Scientist: Our target is a FeoA-like domain protein from Eubacteriales, and the binder is an antibody Fv.

Target: MYALSKAQAGDICTIKWMFGLPEAVDFLRQHHVEEGETIQVIRKLRDSLIIGVQNERVALGKEIADRIQV

Starting design: VH: QVELVQSGAEVKKPGESLKISCKGSGYTFTDYLLGWVRQAPGKGLEWMGIIQPEYSGKRYSPSFQGQVTISADKSISTAYLQWSSLKASDTAMYYCATTPDHETGREYWGQGTLVTVSS VL: DIALTQPASVSGSPGQSITISCTGTSSDVGRFDDVSWYQQHPGKAPKLMIYDVSNRGSGVSNRFSGSKSGNTASLTISGLQAEDEADYYCSSLIPRLQRPVFGGGTKLTVL

Predicted starting complex, target first:
């Protein structure tokens, strides 16, 4: 298990735990980014990650990705 | 290189408090989850919980929620497992473990801390 | 709650192959995409042998292999040796619970 911020582009991960402020976690759940969901890392940028989840792409800041365990 | 060193064996009486430790070295302690595992004498492994030391994010197995406290001191790269009031059923070997090299299949375990609680 | 079921014991002779099963129960068992296998010799900490169903841990002999079918993961040890005599545990993250669970363990005896 490791932080999502350490994943590589192309990796397929299952979100195991999400830590962080309740508002941030609730916003992510609205976009299907939640514990148990399978995601793919599409691209790594300097301070963010673009992931694919279901039929959408979500941009995650480094601080958020540091607090997601996969 | 990577090493988890646990505190020494403990012999305690029911009702006493206890805090055991797991010191990490050879890796960036705050970057990785650290887990605790219990093994009662002659029994199997039981996952107790984890901590992310950077921000103290924690998860407990329901069997241990409210029974123990997991904590860490980042300044000395040390995690703790703590009981406020020991029971005889807490007699077990306790291991800490971490996986800093997730892509290479390397997982590191402490040597274990034997806790014996008897009247 | 959720159990990972392993046989209590298995045995084999030197040079043979043996398989240890790990079966999840009912709809509470996840996808079994993250099954790990641990070897534990008496008085020693567990050692990671297999992760993510079939990937060998660092320094683990290719005599150890992992697989799954449906709700059952398997650890296979080929060319059985005396030092393989140990307890073996499977582990998986259970999706409903979002936490790891260990199987009950299997004692391997080399006769």

How does this design sit on the target?

Colleague: All structures and outcomes here are computed predictions, not measurements, and real binding may differ. Numbering is sequential along each chain; binder residues carry VH or VL, and unmarked residues are the target's.

W17, on a target strand, lies against VH L33, VH W47, VH I50, VH R59 and VL P100. VH R59 also touches F19, hydrogen-bonds to the M18 backbone and forms a salt bridge with E35. Around them, VH Y55 meets F19 and R67, VH H102 rests on Y2, and VH D31 pairs with K6.

Scientist: Were the binder to carry VH L33M/K58L/R59W, how would it fare against the starting design?

Colleague: Likely worse, so the start remains the current lead. The variant has no reliable pose, but tryptophan cannot reproduce the salt bridge from VH R59 to E35, and methionine may fit less neatly than VH L33 against M1, W17 and Q69. VH K58 only grazes F19.

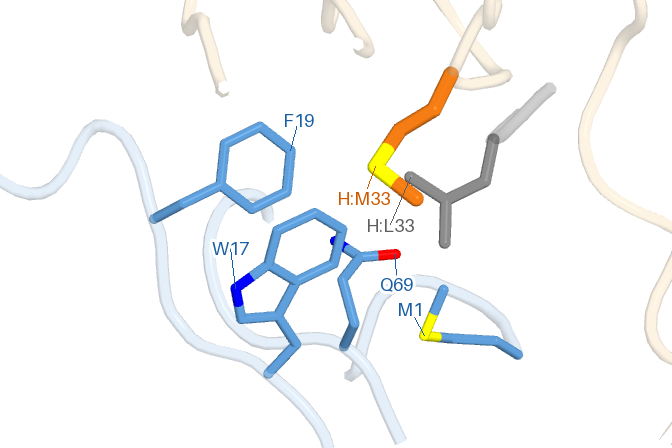
VH L33M is shown with M1, W17, F19 and Q69, with the old side chain gray, the new one orange and target residues blue. The close-ups each come from a single predicted structure, whose polar contacts are dashed; the description keeps to bonds found in a majority of the models.

Scientist: Does VH Y32R/L34I bring stronger binding than the current lead?

Colleague: Yes, stronger binding is predicted, and both substitutions carry forward. The old tyrosine only brushes K6, and neither new CDR-H1 residue holds a steady contact, so the benefit may be indirect. VH L33 and VH Q52 now meet F19 in place of VH Y55 and VH R59. VH Q52 also gains a hydrogen bond to the D66 backbone, while VL Q98 loses its backbone bond to W17.

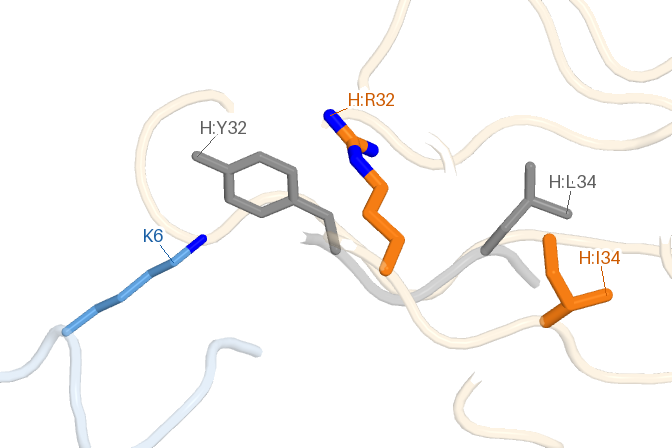
VH Y32R/L34I is shown with target K6.

Scientist: Is VH Q52N/Y55D/H102W favourable or unfavourable for binding?

Colleague: Strongly unfavourable in the prediction. The new contacts are uncertain, but asparagine may be too short to reach the D66 backbone, and aspartate puts negative charge where VH Y55 hydrogen-bonds to the acidic D66. Tryptophan also adds bulk where VH H102 meets Y2.

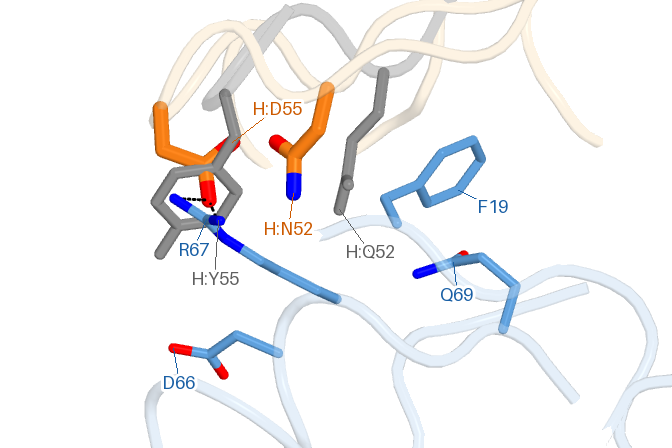
VH Q52N/Y55D is shown with target F19, D66, R67 and Q69.

Scientist: True or false: VH G57M with VL F32Q/Q98N makes a weaker binder.

Colleague: True, it is predicted to be much weaker. In the current lead, VH G57 grazes F19, VL F32 lies on G36 and VL Q98 touches E35. Crowding near F19 or loss of the VL contacts could matter, but no dependable pose emerges to settle it.

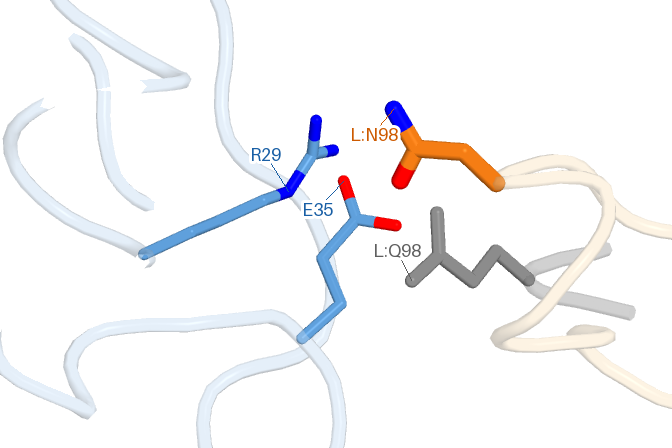
VL Q98N is shown with target R29 and E35.

Scientist: How would a binder carrying VH D31Y and VL D52I compare with the current lead?

Colleague: Likely far worse. Each aspartate pairs with a target lysine, VH D31 with K6 and VL D52 with K16. Neutral replacements cannot keep those salt bridges, which is a plausible cause, though the variant cannot be placed with confidence.

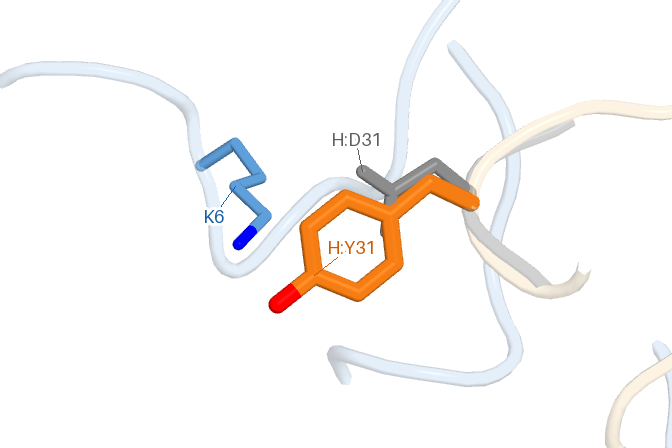
VH D31Y is shown with target K6.

Scientist: Does VH I50L/Q52R with VL F32P strengthen binding?

Colleague: No, predicted binding weakens. VH L50 still touches W17, and VH R52 keeps the F19 contact and the D66 backbone bond. However, VL P32 leaves G36, VH W47 leaves W17, and VH P100 loses its backbone hydrogen bond with M1. A new bond from VL Q98 to E35 apparently does not compensate.

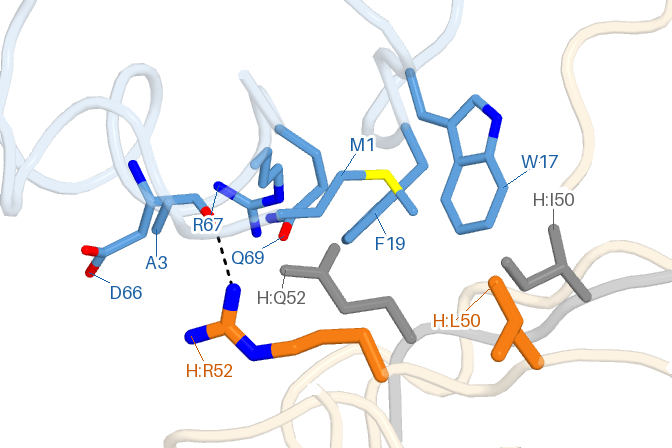
VH I50L/Q52R is shown with target residues including M1, W17, F19 and D66.

Scientist: Would you call VH H102N with VL D52E/L93V favourable or unfavourable?

Colleague: Very unfavourable, as computed. Without a trustworthy pose, I can only infer why. Smaller side chains may loosen the fit of VH H102 against Y2 and of VL L93 against K16 and W17. Glutamate keeps the charge of VL D52, but its extra length may misalign the bridge to K16.

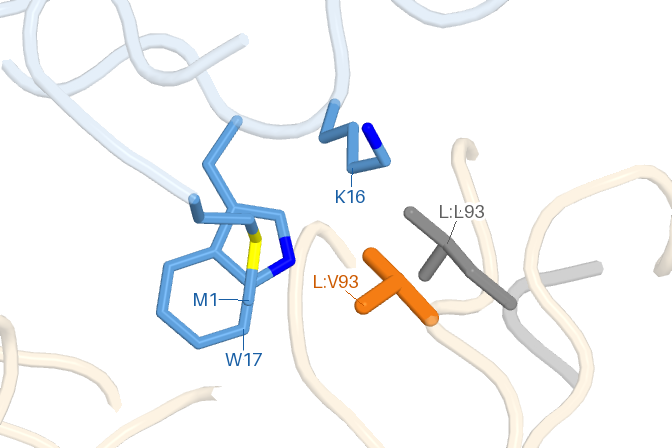
VL L93V is shown with target M1, K16 and W17.

Scientist: True or false: VH T104D with VL V29I/P100E weakens binding.

Colleague: False, it is predicted to bind far more strongly and becomes the current lead. VL E100 lies against W17 as the proline does, and the other positions have no stable contact before or after. VH Y55 and VH R59 regain F19, and VL Q98 bonds to the K16 backbone. Meanwhile VH Q52 leaves F19, and both it and VH Y55 lose their hydrogen bonds to D66. These exchanges do not readily explain so large a gain.

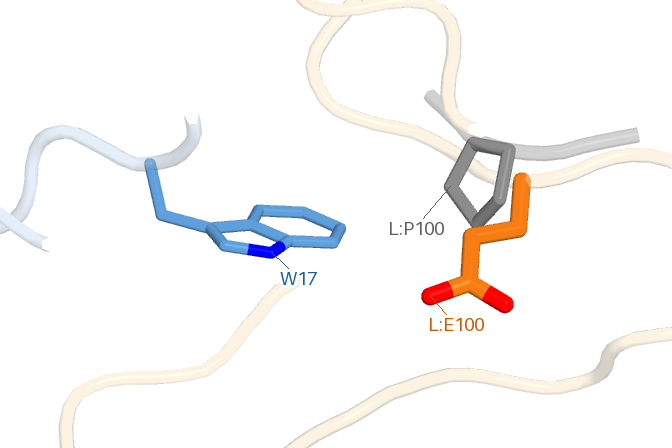
VL P100E is shown with target W17.

Scientist: Were that design to carry VL R31G/Q98K/E100Q, how would it fare?

Colleague: Likely better, and this step carries forward too. The local contacts do not show why. VL G31 gives up hydrogen bonds to T14 and the G36 backbone, and VL Q100 only skims W17. VL K98 still touches E35, but loses bonds to the K16 and M18 backbones and sits near the positive R29. The gain may lie in CDR-H2, where VH Q52 recovers F19 and the D66 backbone, while VH Y55 leaves F19 and bonds to D66 again.

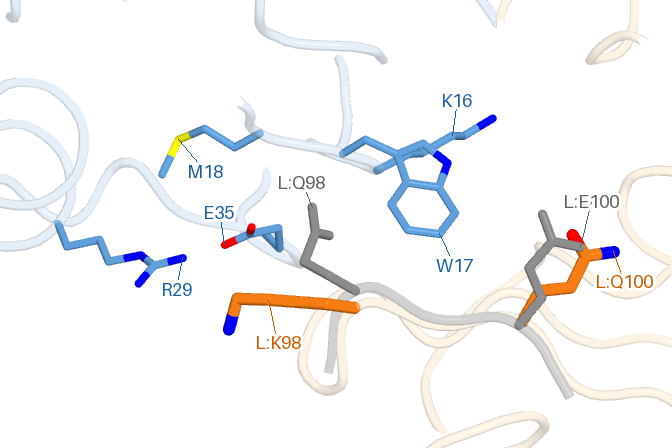
VL Q98K/E100Q is shown with target K16, W17, M18, R29 and E35.

Scientist: Does VH T99I with VL G57P/R99Q improve on the current lead?

Colleague: No, modelled binding weakens sharply. The substituted sites change little: VH I99 still meets M1, VL P57 has no lasting contact, and VL Q99 grazes W17. Elsewhere, VH D31 loses its K6 bridge, VH L33 leaves W17 and VH Q52 leaves F19, suggesting a shift in how VH sits.

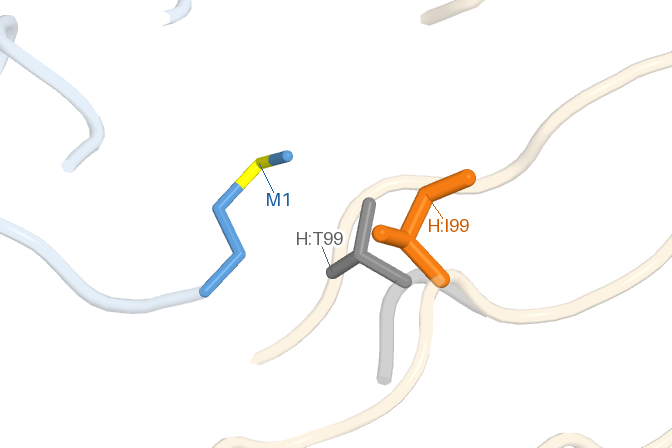
VH T99I is shown with target M1.

Scientist: Is VH G57A/K58G/D101E favourable or unfavourable?

Colleague: Markedly unfavourable, by prediction. VH A57 makes fuller contact with F19, while VH G58 and VH E101 remain marginal at F19 and M1 respectively. The cost may be indirect, since the K6 salt bridge, the VH L33 contact with Q69 and the VH Q52 bond to D66 all disappear.

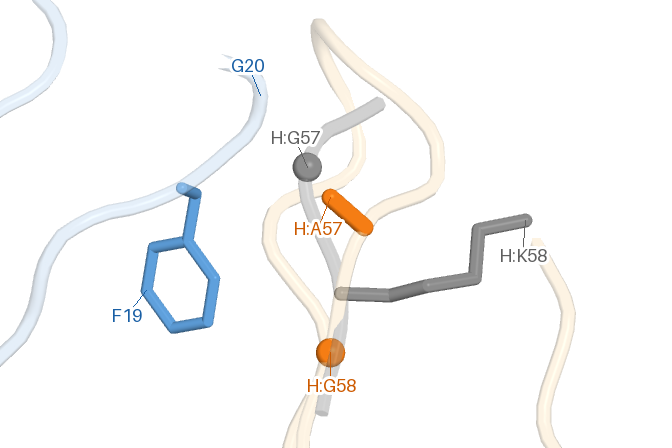
VH G57A/K58G is shown with target F19 and G20.

Scientist: True or false: VH Q52L/K58T gives a weaker binder.

Colleague: True, weaker binding is expected. VH L52 keeps the F19 contact, but has no side-chain amide to hydrogen-bond with the D66 backbone. VH T58, like the lysine, hardly reaches F19. The missing bond is the likelier cause, although the step does not isolate it.

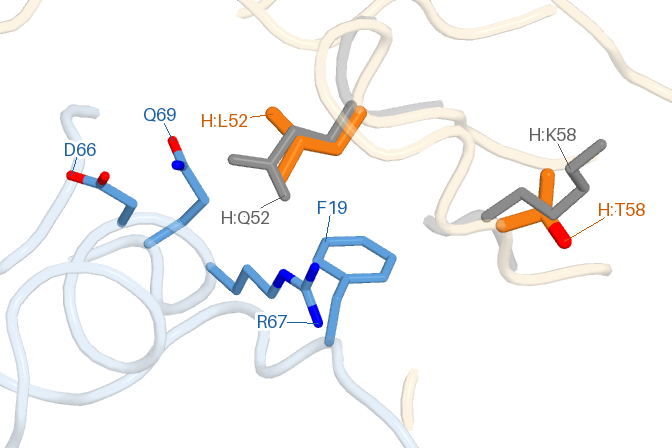
VH Q52L/K58T is shown with target F19, D66, R67 and Q69.

Scientist: How would VH I50L/Y55R fare relative to the current lead?

Colleague: Likely much worse. VH L50 keeps W17 and adds F19. VH R55 forms a salt bridge with D66, but gives up the tyrosine's packing there and brings positive charge close to R67. With opposite charges adjacent on this helix, a neutral ring bearing a hydroxyl may suit it better.

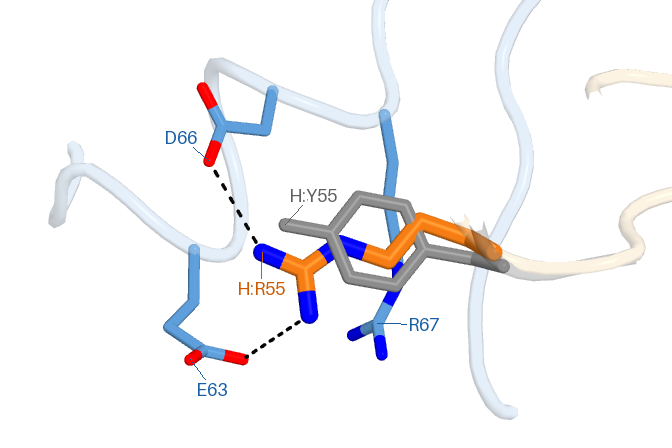
VH Y55R is shown with target E63, D66 and R67.

Scientist: Does VH D101K with VL P95N/R96K produce stronger binding?

Colleague: No, predicted binding falls steeply. In CDR-L3, VL P95 fits against K16, E35 and G36, whereas asparagine only brushes E35 and G36. VL K96 gains a salt bridge with E34, but VH R59 loses its own with E35. VH K101 remains peripheral at M1. Removing the rigid proline may loosen this edge of the interface.

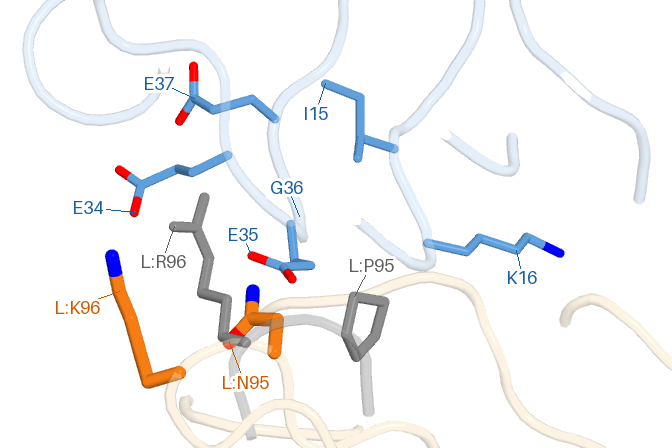
VL P95N/R96K is shown with target residues including K16, E34, E35 and G36.

Scientist: Is VH Q52N/T99V with VL K98Q favourable or unfavourable for binding?

Colleague: Highly unfavourable, as modelled. The new residues still touch F19, M1 and E35 respectively, VL Q98 removes a like charge near R29, and VL F32 gains T14. Yet the shorter VH N52 misses the D66 backbone, which again suggests that this bond matters.

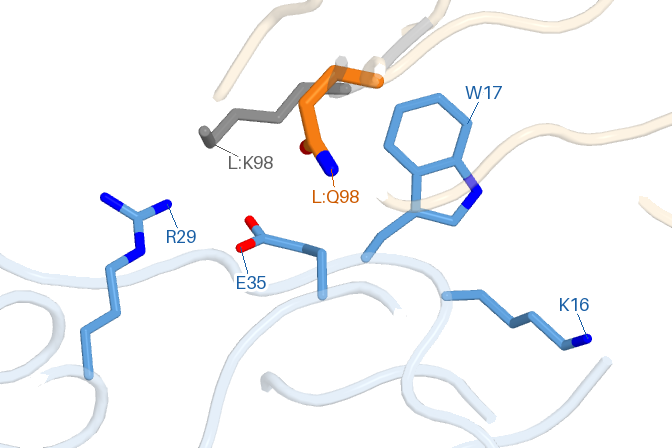
VL K98Q is shown with target K16, W17, R29 and E35.

Scientist: True or false: VH D31E/Y55R/G57W weakens the binder.

Colleague: True, its expected binding is far weaker. VH E31 preserves the K6 bridge, but VH R55 loses D66 and sits near the like-charged R67. VH W57 spreads across F19, D66 and R67, perhaps displacing VH Q52, which loses F19 and its backbone bond to D66. New contacts from VL F32 to T14 and K16 seem insufficient to offset this.

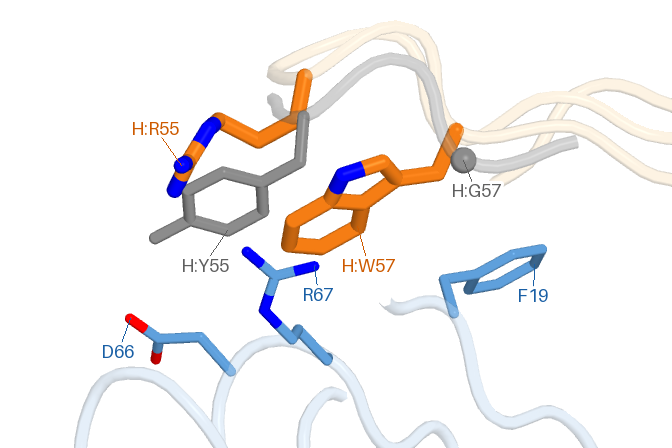
VH Y55R/G57W is shown with target F19, D66 and R67.

Scientist: Which design is best overall?

Colleague: The one carrying VH Y32R/L34I/T104D and VL V29I/R31G/Q98K/P100Q relative to the start. It is predicted to bind far better than the starting design, with a confidently modelled interface.

Final design: VH: QVELVQSGAEVKKPGESLKISCKGSGYTFTDRLIGWVRQAPGKGLEWMGIIQPEYSGKRYSPSFQGQVTISADKSISTAYLQWSSLKASDTAMYYCATTPDHEDGREYWGQGTLVTVSS VL: DIALTQPASVSGSPGQSITISCTGTSSDIGGFDDVSWYQQHPGKAPKLMIYDVSNRGSGVSNRFSGSKSGNTASLTISGLQAEDEADYYCSSLIPRLKRQVFGGGTKLTVL

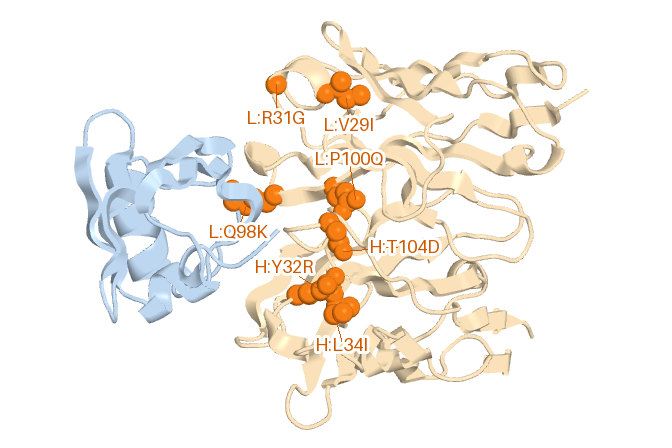
The final complex is shown with the target pale blue, the binder pale orange and side chains that differ from the start as orange spheres.

Scientist: What does this target want from a binder?

Colleague: The predictions favour a hydrophobic seat for W17, built from VH L33, VH W47, VH I50 and VL L93, with the long, positive VH R59 lying along W17 and F19 and pairing with E35. They favour aspartates facing the target's lysines: VH D31 at K6 and, in the final design, VL D34 at K16.

At the D66 and R67 helix, they favour neutral hydrogen-bond donors with enough reach, namely VH Q52 and the aromatic VH Y55. In CDR-H3, VH T99, VH P100 and VH H102 hold M1 and Y2, while the rings of VL F32 and VL P95 cover G36.

Designs fare worse when they remove the established salt bridges, put either charge at VH position 55, shorten VH Q52 or make it nonpolar, or enlarge VH G57. Substitutions come in groups, so each warning is an inference. The predicted gains come mostly from positions with little direct contact and from CDR-L3, which favours preserving the central VH contacts while varying the residues around them.